Side-chain changes in a minibinder against a cyclodeaminase/cyclohydrolase domain

The target is a cyclodeaminase/cyclohydrolase domain-containing protein from unclassified Candidatus Omnitrophota.

Target sequence: MKPFRNYSLSEYTRVLSLKVPAPGGGSAAAVTAALGAALLSMVANYSFGKTGSRVKERKIKDCLRTSEQLRRRFLALVDLDAKAYLNFVKTRGAAPAKRNAARRKAAEVPMEVCKLCYKAVQLSPKLVLYGNKNLICDVRVALELLVAAFNAARVNVEINR

Starting binder: MDKKELKKKIQKAKKKLGEAYEKDPNGKEVKEAFEELVKVIAAYIKVSSEEVAEEKKELKKKK

Structure prediction before any mutation:
Amino acid sequence: MKPFRNYSLSEYTRVLSLKVPAPGGGSAAAVTAALGAALLSMVANYSFGKTGSRVKERKIKDCLRTSEQLRRRFLALVDLDAKAYLNFVKTRGAAPAKRNAARRKAAEVPMEVCKLCYKAVQLSPKLVLYGNKNLICDVRVALELLVAAFNAARVNVEINR
Amino acid sequence: MDKKELKKKIQKAKKKLGEAYEKDPNGKEVKEAFEELVKVIAAYIKVSSEEVAEEKKELKKKK
């Protein structure tokens, strides 16, 4: 079975809609965050040659490097969330210490999604300041997606603590 | 509020969110600080978008 991050949009949303243990809401939060990061990368890519200075070009290049690292990490978290949940489910009936350890491990994924969303939203003012002014609306769309992903992942952080 | 003031508020909000994370990553202070940071960033984006729209209007009025 291929990783969920390699599913088509149609395949992923169908599997997400089914009565199966994974993927679930935490995986969906990571997908949403990846879309937000991808939009930030898109704005950076459209900003090269439009900044008017080498300093601004370097700032945009740094933003692109960061947003691409985040996009790829969010995609990895799509599958890590599913794996951590399945591992926790396998501890049903186990000793409390084992169940609690698996639950804490499962909570690490949504905690990371939240923290990376925090890192990602910080790129927004830089892209607006240094980037292609025709794409400011796309930065706003990315911000909204990252906020949604943060809030969705917070639900799982709060439940597992 | 002008962009310079908003940039200062963004830096202050980033500091508060970092401190909230260090105190308790799962605490409601993290969520509250994140919401504040987003609010200030959104305001910065809005002001910047309005400036771009106004600049385009002025360029079209070349006479």

Every structure and every effect on binding described here is computed rather than measured.

1. What would you expect F34Y/L37M/Y44N to do to the starting binder's affinity? Prediction: probably weaken it greatly. All three positions lie in helix 2. Originally, Phe34 rests against the target's Tyr118, Val121, Val147 and Phe150, Leu37 against Tyr118, and Tyr44 against Pro125 and Val128. The variant cannot be placed reliably. Added polarity may suit these hydrophobic surfaces poorly, but no single change can be blamed. The starting design remains the parent.

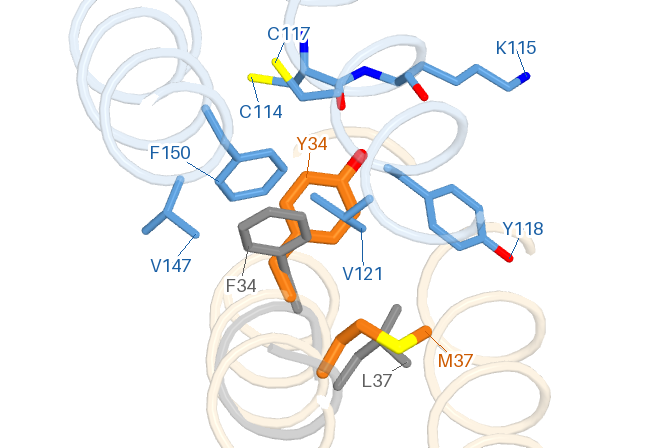
F34Y/L37M near target Tyr118, Val121, Val147 and Phe150, with old side chains gray, new ones orange and target residues blue. The close-ups each come from a single predicted structure, whose polar contacts are dashed; the discussion ignores those that don't recur across predictions.

2. If I10W were made, would predicted binding suffer? Prediction: yes, it would. In helix 1, Ile10 contacts target Pro125, and tryptophan also reaches Gln122 and Lys126. Helix 2 contacts rearrange, however, with binder Val38 leaving target Leu143, so the bulky ring may disturb the overall fit. The parent is kept.

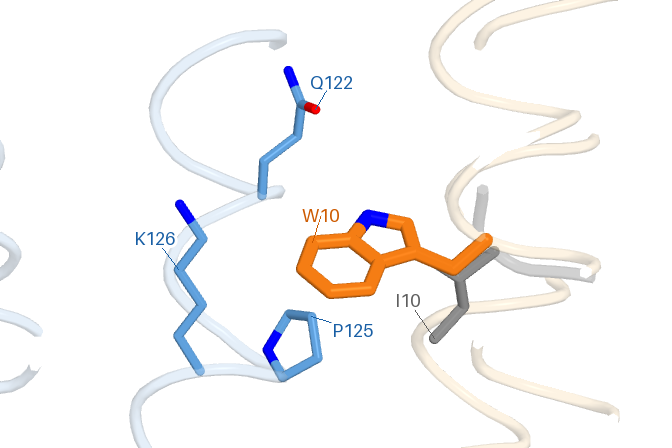
I10W with target Gln122, Pro125 and Lys126.

3. Should V52Y be considered a gain-of-binding variant? Prediction: no, it is about neutral. Val52, late in helix 2, touches target Lys133. Tyrosine keeps that contact and hydrogen-bonds to neighboring Asn134, while binder Lys56 loses its own bond to Asn134. One bond seems to replace another, and the change is not adopted.

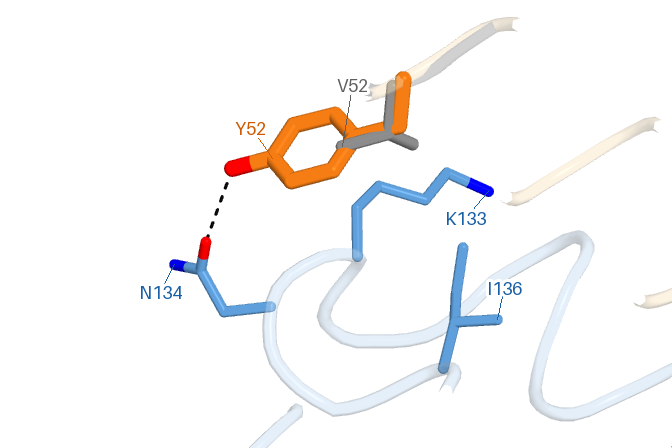
V52Y with target Lys133, Asn134 and Ile136.

4. What would G27Q do to the strength of binding, if anything? Prediction: probably weaken it sharply. Gly27, in the loop between the helices, hydrogen-bonds through its backbone to target Arg154. Glutamine only grazes that arginine, and binder Asn26 loses target Val157 and Arg161. The turn may need a backbone shape that glycine adopts most easily. Gly27 stays.

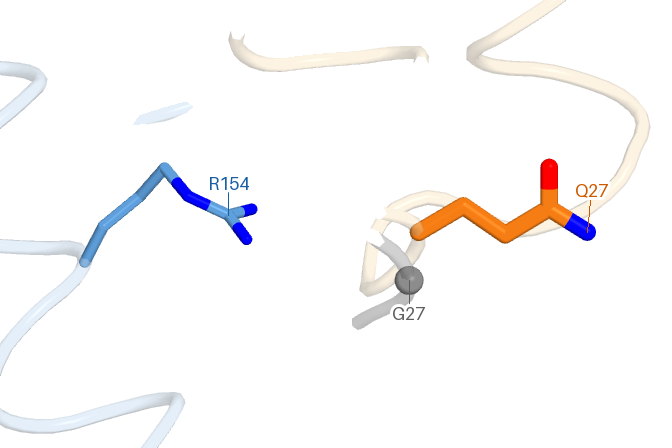
G27Q with target Arg154.

5. Would K14H harm predicted binding? Prediction: yes, severely. Lys14 in helix 1 lies against target Gln122 and hydrogen-bonds to it. Histidine does both as well, so the contacts do not explain the drop. The parent is unchanged.

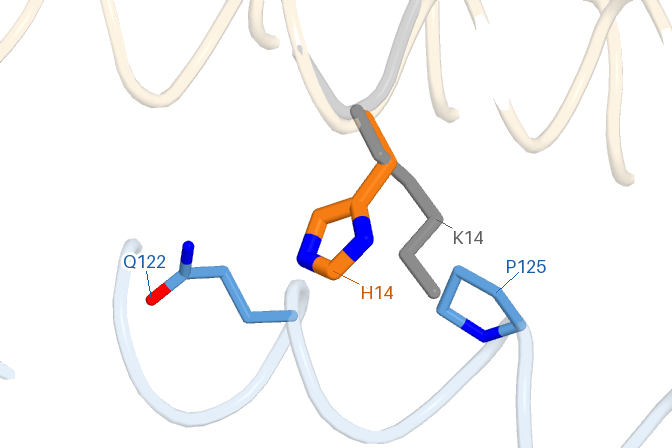
K14H with target Gln122 and Pro125.

6. Does L37I count as a gain-of-binding variant? Prediction: yes, it gains binding. Leu37 in helix 2 presses on target Tyr118, whereas isoleucine only brushes Val121 and Pro125. Elsewhere, binder Lys7, Leu17 and Pro25 pick up target Leu129, Gln122 and Lys115, respectively, although the loop loses some of its hold on Arg154 and Arg161. Branching nearer the backbone may let the whole binder settle differently. This variant becomes the parent.

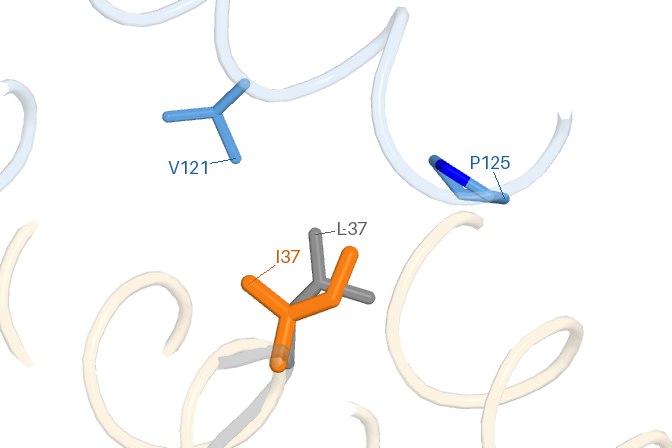
L37I with target Val121 and Pro125.

7. How would you expect L17E/N26F/Y44E to affect affinity? Prediction: probably lower it greatly. In the parent, Leu17 meets the target's Tyr118, Val121 and Gln122, loop residue Asn26 meets Arg154 and Val157, and Tyr44 covers Val128 and Leu129. No dependable bound arrangement emerges for the variant. Placing glutamates against nonpolar surfaces is a plausible cost, though the phenylalanine could also contribute. All three changes are dropped.

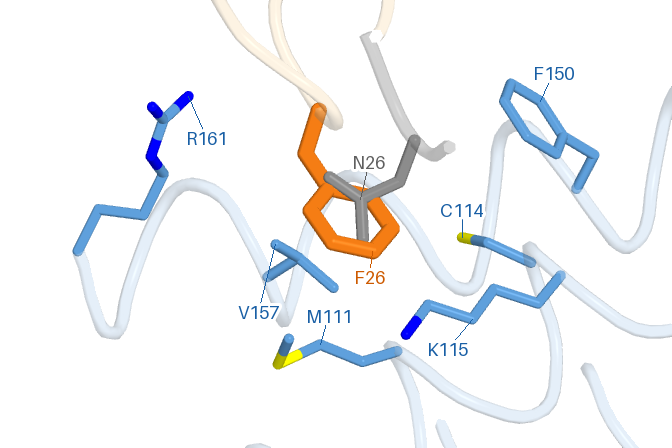
N26F with target Met111, Cys114, Phe150, Val157 and Arg161.

8. If P25K were made, would modelled binding suffer? Prediction: yes, heavily. Loop residue Pro25 sits against target Lys115. Lysine gives up that contact and scarcely reaches Phe150. Losing proline's rigidity may loosen the turn, and a positive charge may be unwelcome near Lys115. Pro25 is retained.

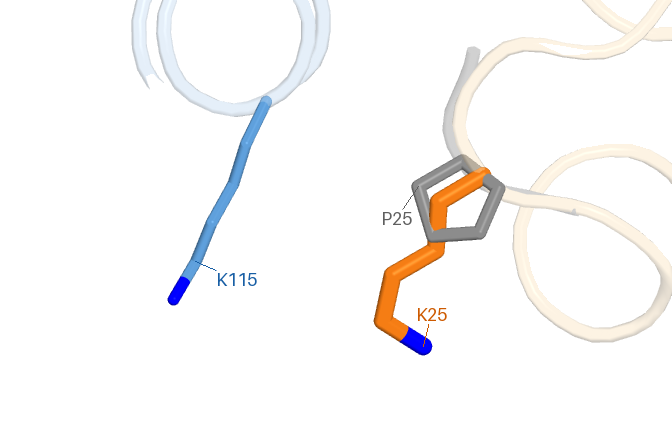
P25K with target Lys115.

9. Should K14E/V38L/Y44R be classed as gaining binding? Prediction: no, it loses a great deal. The parent's Lys14 contacts the target's Gln122 and Pro125, Val38 skims Arg140, Leu143, Glu144 and Val147, and Tyr44 covers Val128 and Leu129. The variant's placement is too uncertain to read contacts from. Every variant replacing Tyr44 so far does badly, which hints that the ring matters, but each carries other changes. The parent stands.

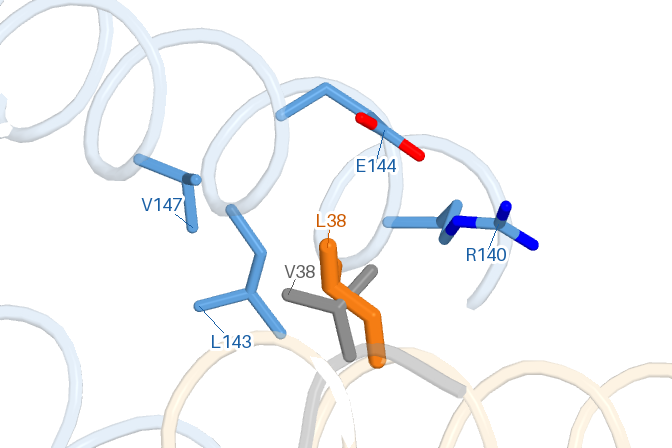
V38L with target Arg140, Leu143, Glu144 and Val147.

10. What effect, if any, would N26I have on binding strength? Prediction: probably strengthen it. Asn26 touches target Val157 and makes a backbone hydrogen bond to Arg154. Isoleucine preserves both and adds packing against Met111, Cys114, Arg154 and Arg161. A hydrophobic side chain appears to fill a patch that asparagine leaves underused. N26I joins L37I in the parent.

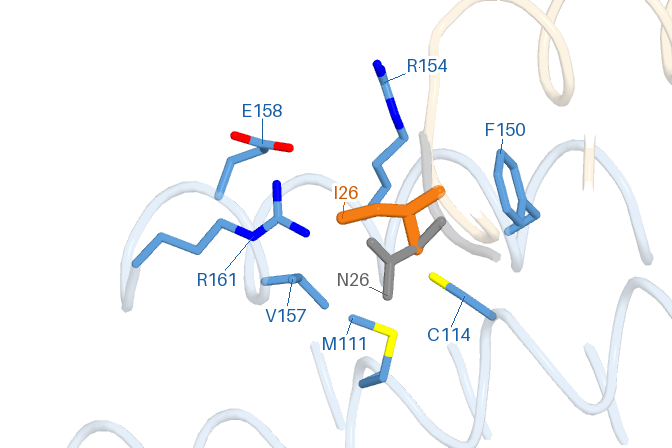
N26I with target Met111, Cys114, Arg154, Val157 and Arg161.

11. Would predicted binding suffer under Q11L/K31F/E35K? Prediction: no, it would hold roughly steady. Position 11 in helix 1 only grazes target Leu129 with either side chain, and position 35 in helix 2 has no lasting contact either way. At position 31, lysine's faint contacts with target Phe150, Asn151 and Arg154 give way to a ring resting on Asn151. The changes are not carried forward.

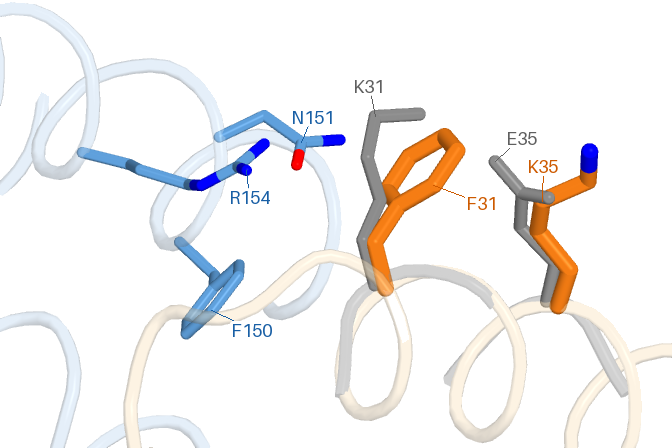
K31F/E35K with target Phe150, Asn151 and Arg154.

12. Is K31F alone a gain-of-binding variant? Prediction: no, it loses binding. Phenylalanine again lies on target Asn151, and in both rounds binder Ile26 gains target Phe150. This partly polar edge may suit lysine better. The other changes in round 11 apparently offset the cost, although the contacts do not show how. Lys31 stays.

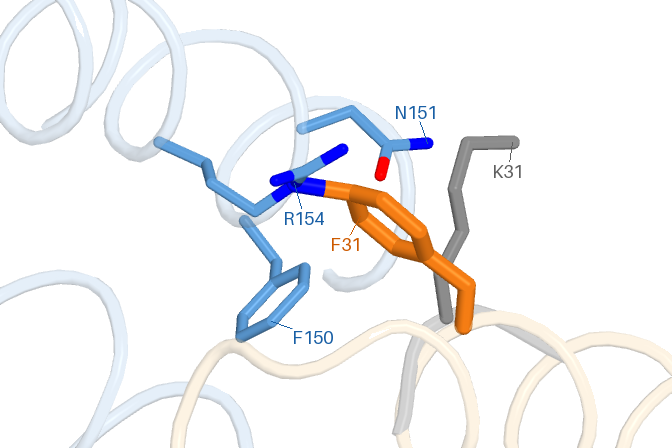
K31F with target Phe150, Asn151 and Arg154.

13. What would you expect K28D to do to affinity? Prediction: probably almost nothing. Lys28, at the start of helix 2, hardly reaches target Arg154. Aspartate forms a salt bridge with it, while binder Ile26 loses target Arg161. The charges are complementary, but competition from water may limit the benefit. The parent is kept.

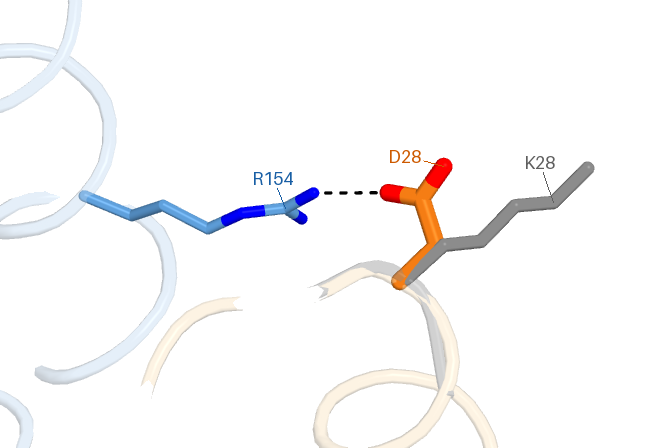
K28D with target Arg154.

14. If L17Y were made, would computed binding decline? Prediction: yes, steeply. Leu17 in helix 1 fits against target Tyr118 and Gln122, and tyrosine retains only Tyr118. Along the same helix, Lys14 loses target Gln122 and Pro125, and Tyr21 loses target Lys115. The larger ring may displace helix 1, outweighing new contacts on helix 2. Leu17 is retained.

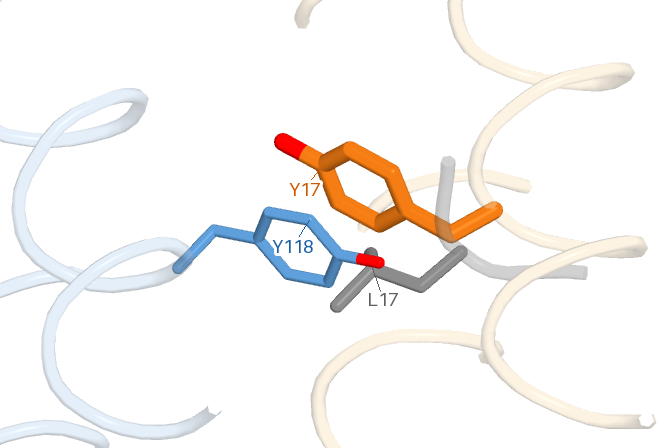
L17Y with target Tyr118.

15. Should K9E be considered a gain-of-binding variant? Prediction: no, binding is about the same. Neither side chain at this helix 1 position has a stable contact with the target, which probably explains the tolerance of reversed charge. Binder Lys14 loses its backbone bond to target Gln122, and binder Ile26 loses target Arg161, at no evident cost. The parent is unchanged.

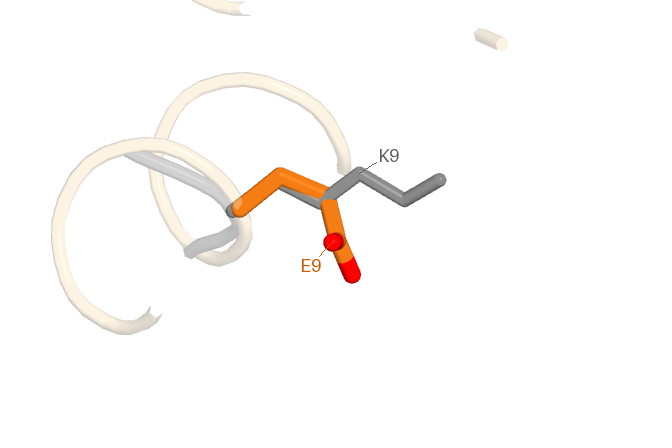
Close-up of K9E, with no target residue near enough to draw.

16. What would K28D/F34M/S48V, all in helix 2, do to binding strength? Prediction: probably increase it. Asp28 again pairs with target Arg154. Flexible Met34 keeps phenylalanine's contacts with target Tyr118, Val147 and Phe150 but releases Val121. Val48 nestles against target Lys133 and Ile136, which serine only brushes. Since K28D alone is neutral, the gain likely involves F34M, S48V or the combination. All three enter the parent.

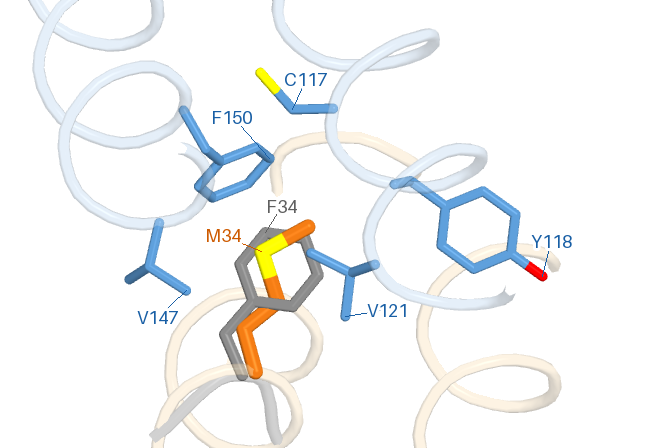
F34M with target Tyr118, Val121, Val147 and Phe150.

17. Would Y21K hurt predicted binding? Prediction: yes, it would. Tyr21 in helix 1 spans target Lys115 and Tyr118, while lysine holds only Tyr118. Contacts shift along the helix, with binder Lys3 and Leu6 reaching target Leu129. The broad ring may be needed to cover both of its partners. Tyr21 stays.

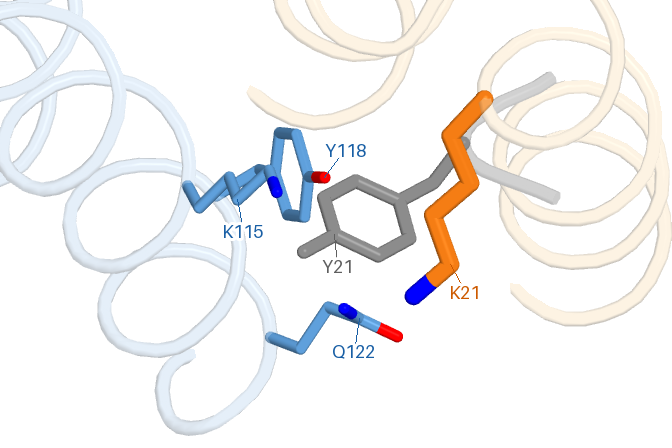
Y21K with target Lys115, Tyr118 and Gln122.

18. Does K14Q/V38M/V52L qualify as a gain-of-binding variant? Prediction: no, it is roughly neutral. Gln14 keeps lysine's contacts and adds hydrogen bonding to target Gln122. Met38 extends valine's contact with target Leu143 to Glu144 and Val147, and Leu52 firms up a faint contact with target Lys133. The extra contacts bring no clear predicted benefit, and the parent stands.

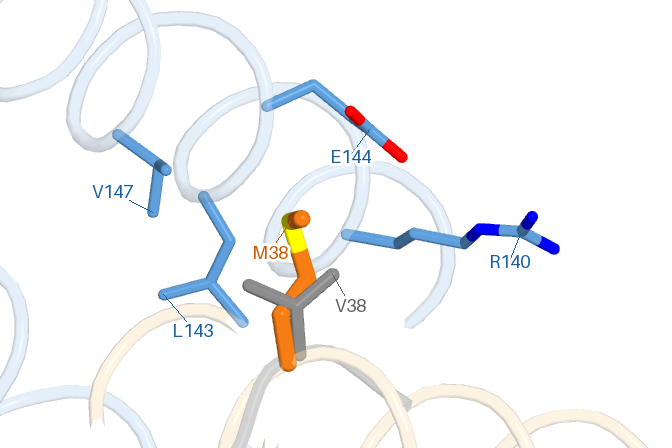
V38M with target Arg140, Leu143, Glu144 and Val147.

19. What would you expect Y21L to do to affinity, if anything? Prediction: probably weaken it greatly. Like lysine in round 17, leucine keeps target Tyr118 but loses Lys115, and extra helix 2 packing on target Val121 and Pro125 does not compensate. With a charged and a hydrophobic replacement both faring worse, tyrosine's shape and reach seem to matter. The change is discarded.

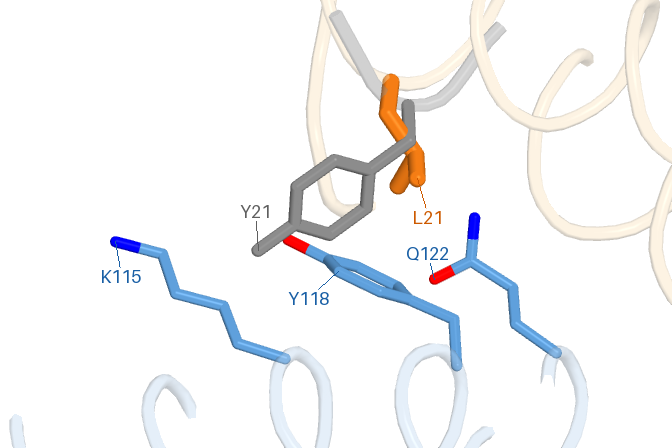
Y21L with target Lys115, Tyr118 and Gln122.

The best design overall comes from round 16 and carries N26I/K28D/F34M/L37I/S48V. It is predicted to bind far better than the start, with a confidently modelled interface.

Final binder: MDKKELKKKIQKAKKKLGEAYEKDPIGDEVKEAMEEIVKVIAAYIKVVSEEVAEEKKELKKKK

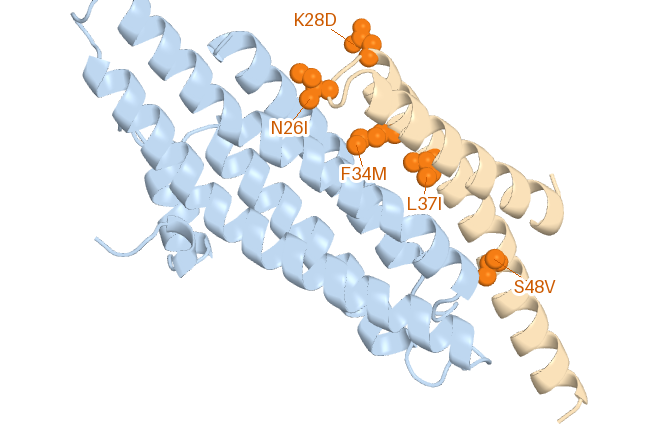
The final complex, with the target pale blue, the binder pale orange and side chains differing from the start as orange spheres.

For this target, the predictions favor well-fitted nonpolar side chains along both binder helices. On helix 1, they favor Ile10 against target Pro125 and Leu129, Leu17 against Tyr118 and Gln122, and aromatic Tyr21 across Lys115 and Tyr118. Binder position 14 takes lysine, or perhaps glutamine, beside target Gln122. In the loop, they favor keeping Pro25 and Gly27 around a hydrophobic Ile26, which covers target Met111, Cys114 and Val157 while its backbone bonds to Arg154.

On helix 2, the favored design has isoleucine at 37 and sets Met34 against target Tyr118, Val147 and Phe150. Its Val38, Ile41, Tyr44, Ile45 and Val48 together cover a surface that includes target Val128, Leu129, Ile136 and Leu143. Binder Asp28 and Lys31 meet target Arg154, though the salt bridge alone brings no predicted gain.

The predictions argue against bulky rings at binder positions 10 and 17, histidine at 14, phenylalanine alone at 31, and replacing Tyr21, Pro25 or Gly27. Less certainly, they disfavor strongly polar or charged residues at 17 and 44. Throughout, an added contact is no guarantee of better predicted binding.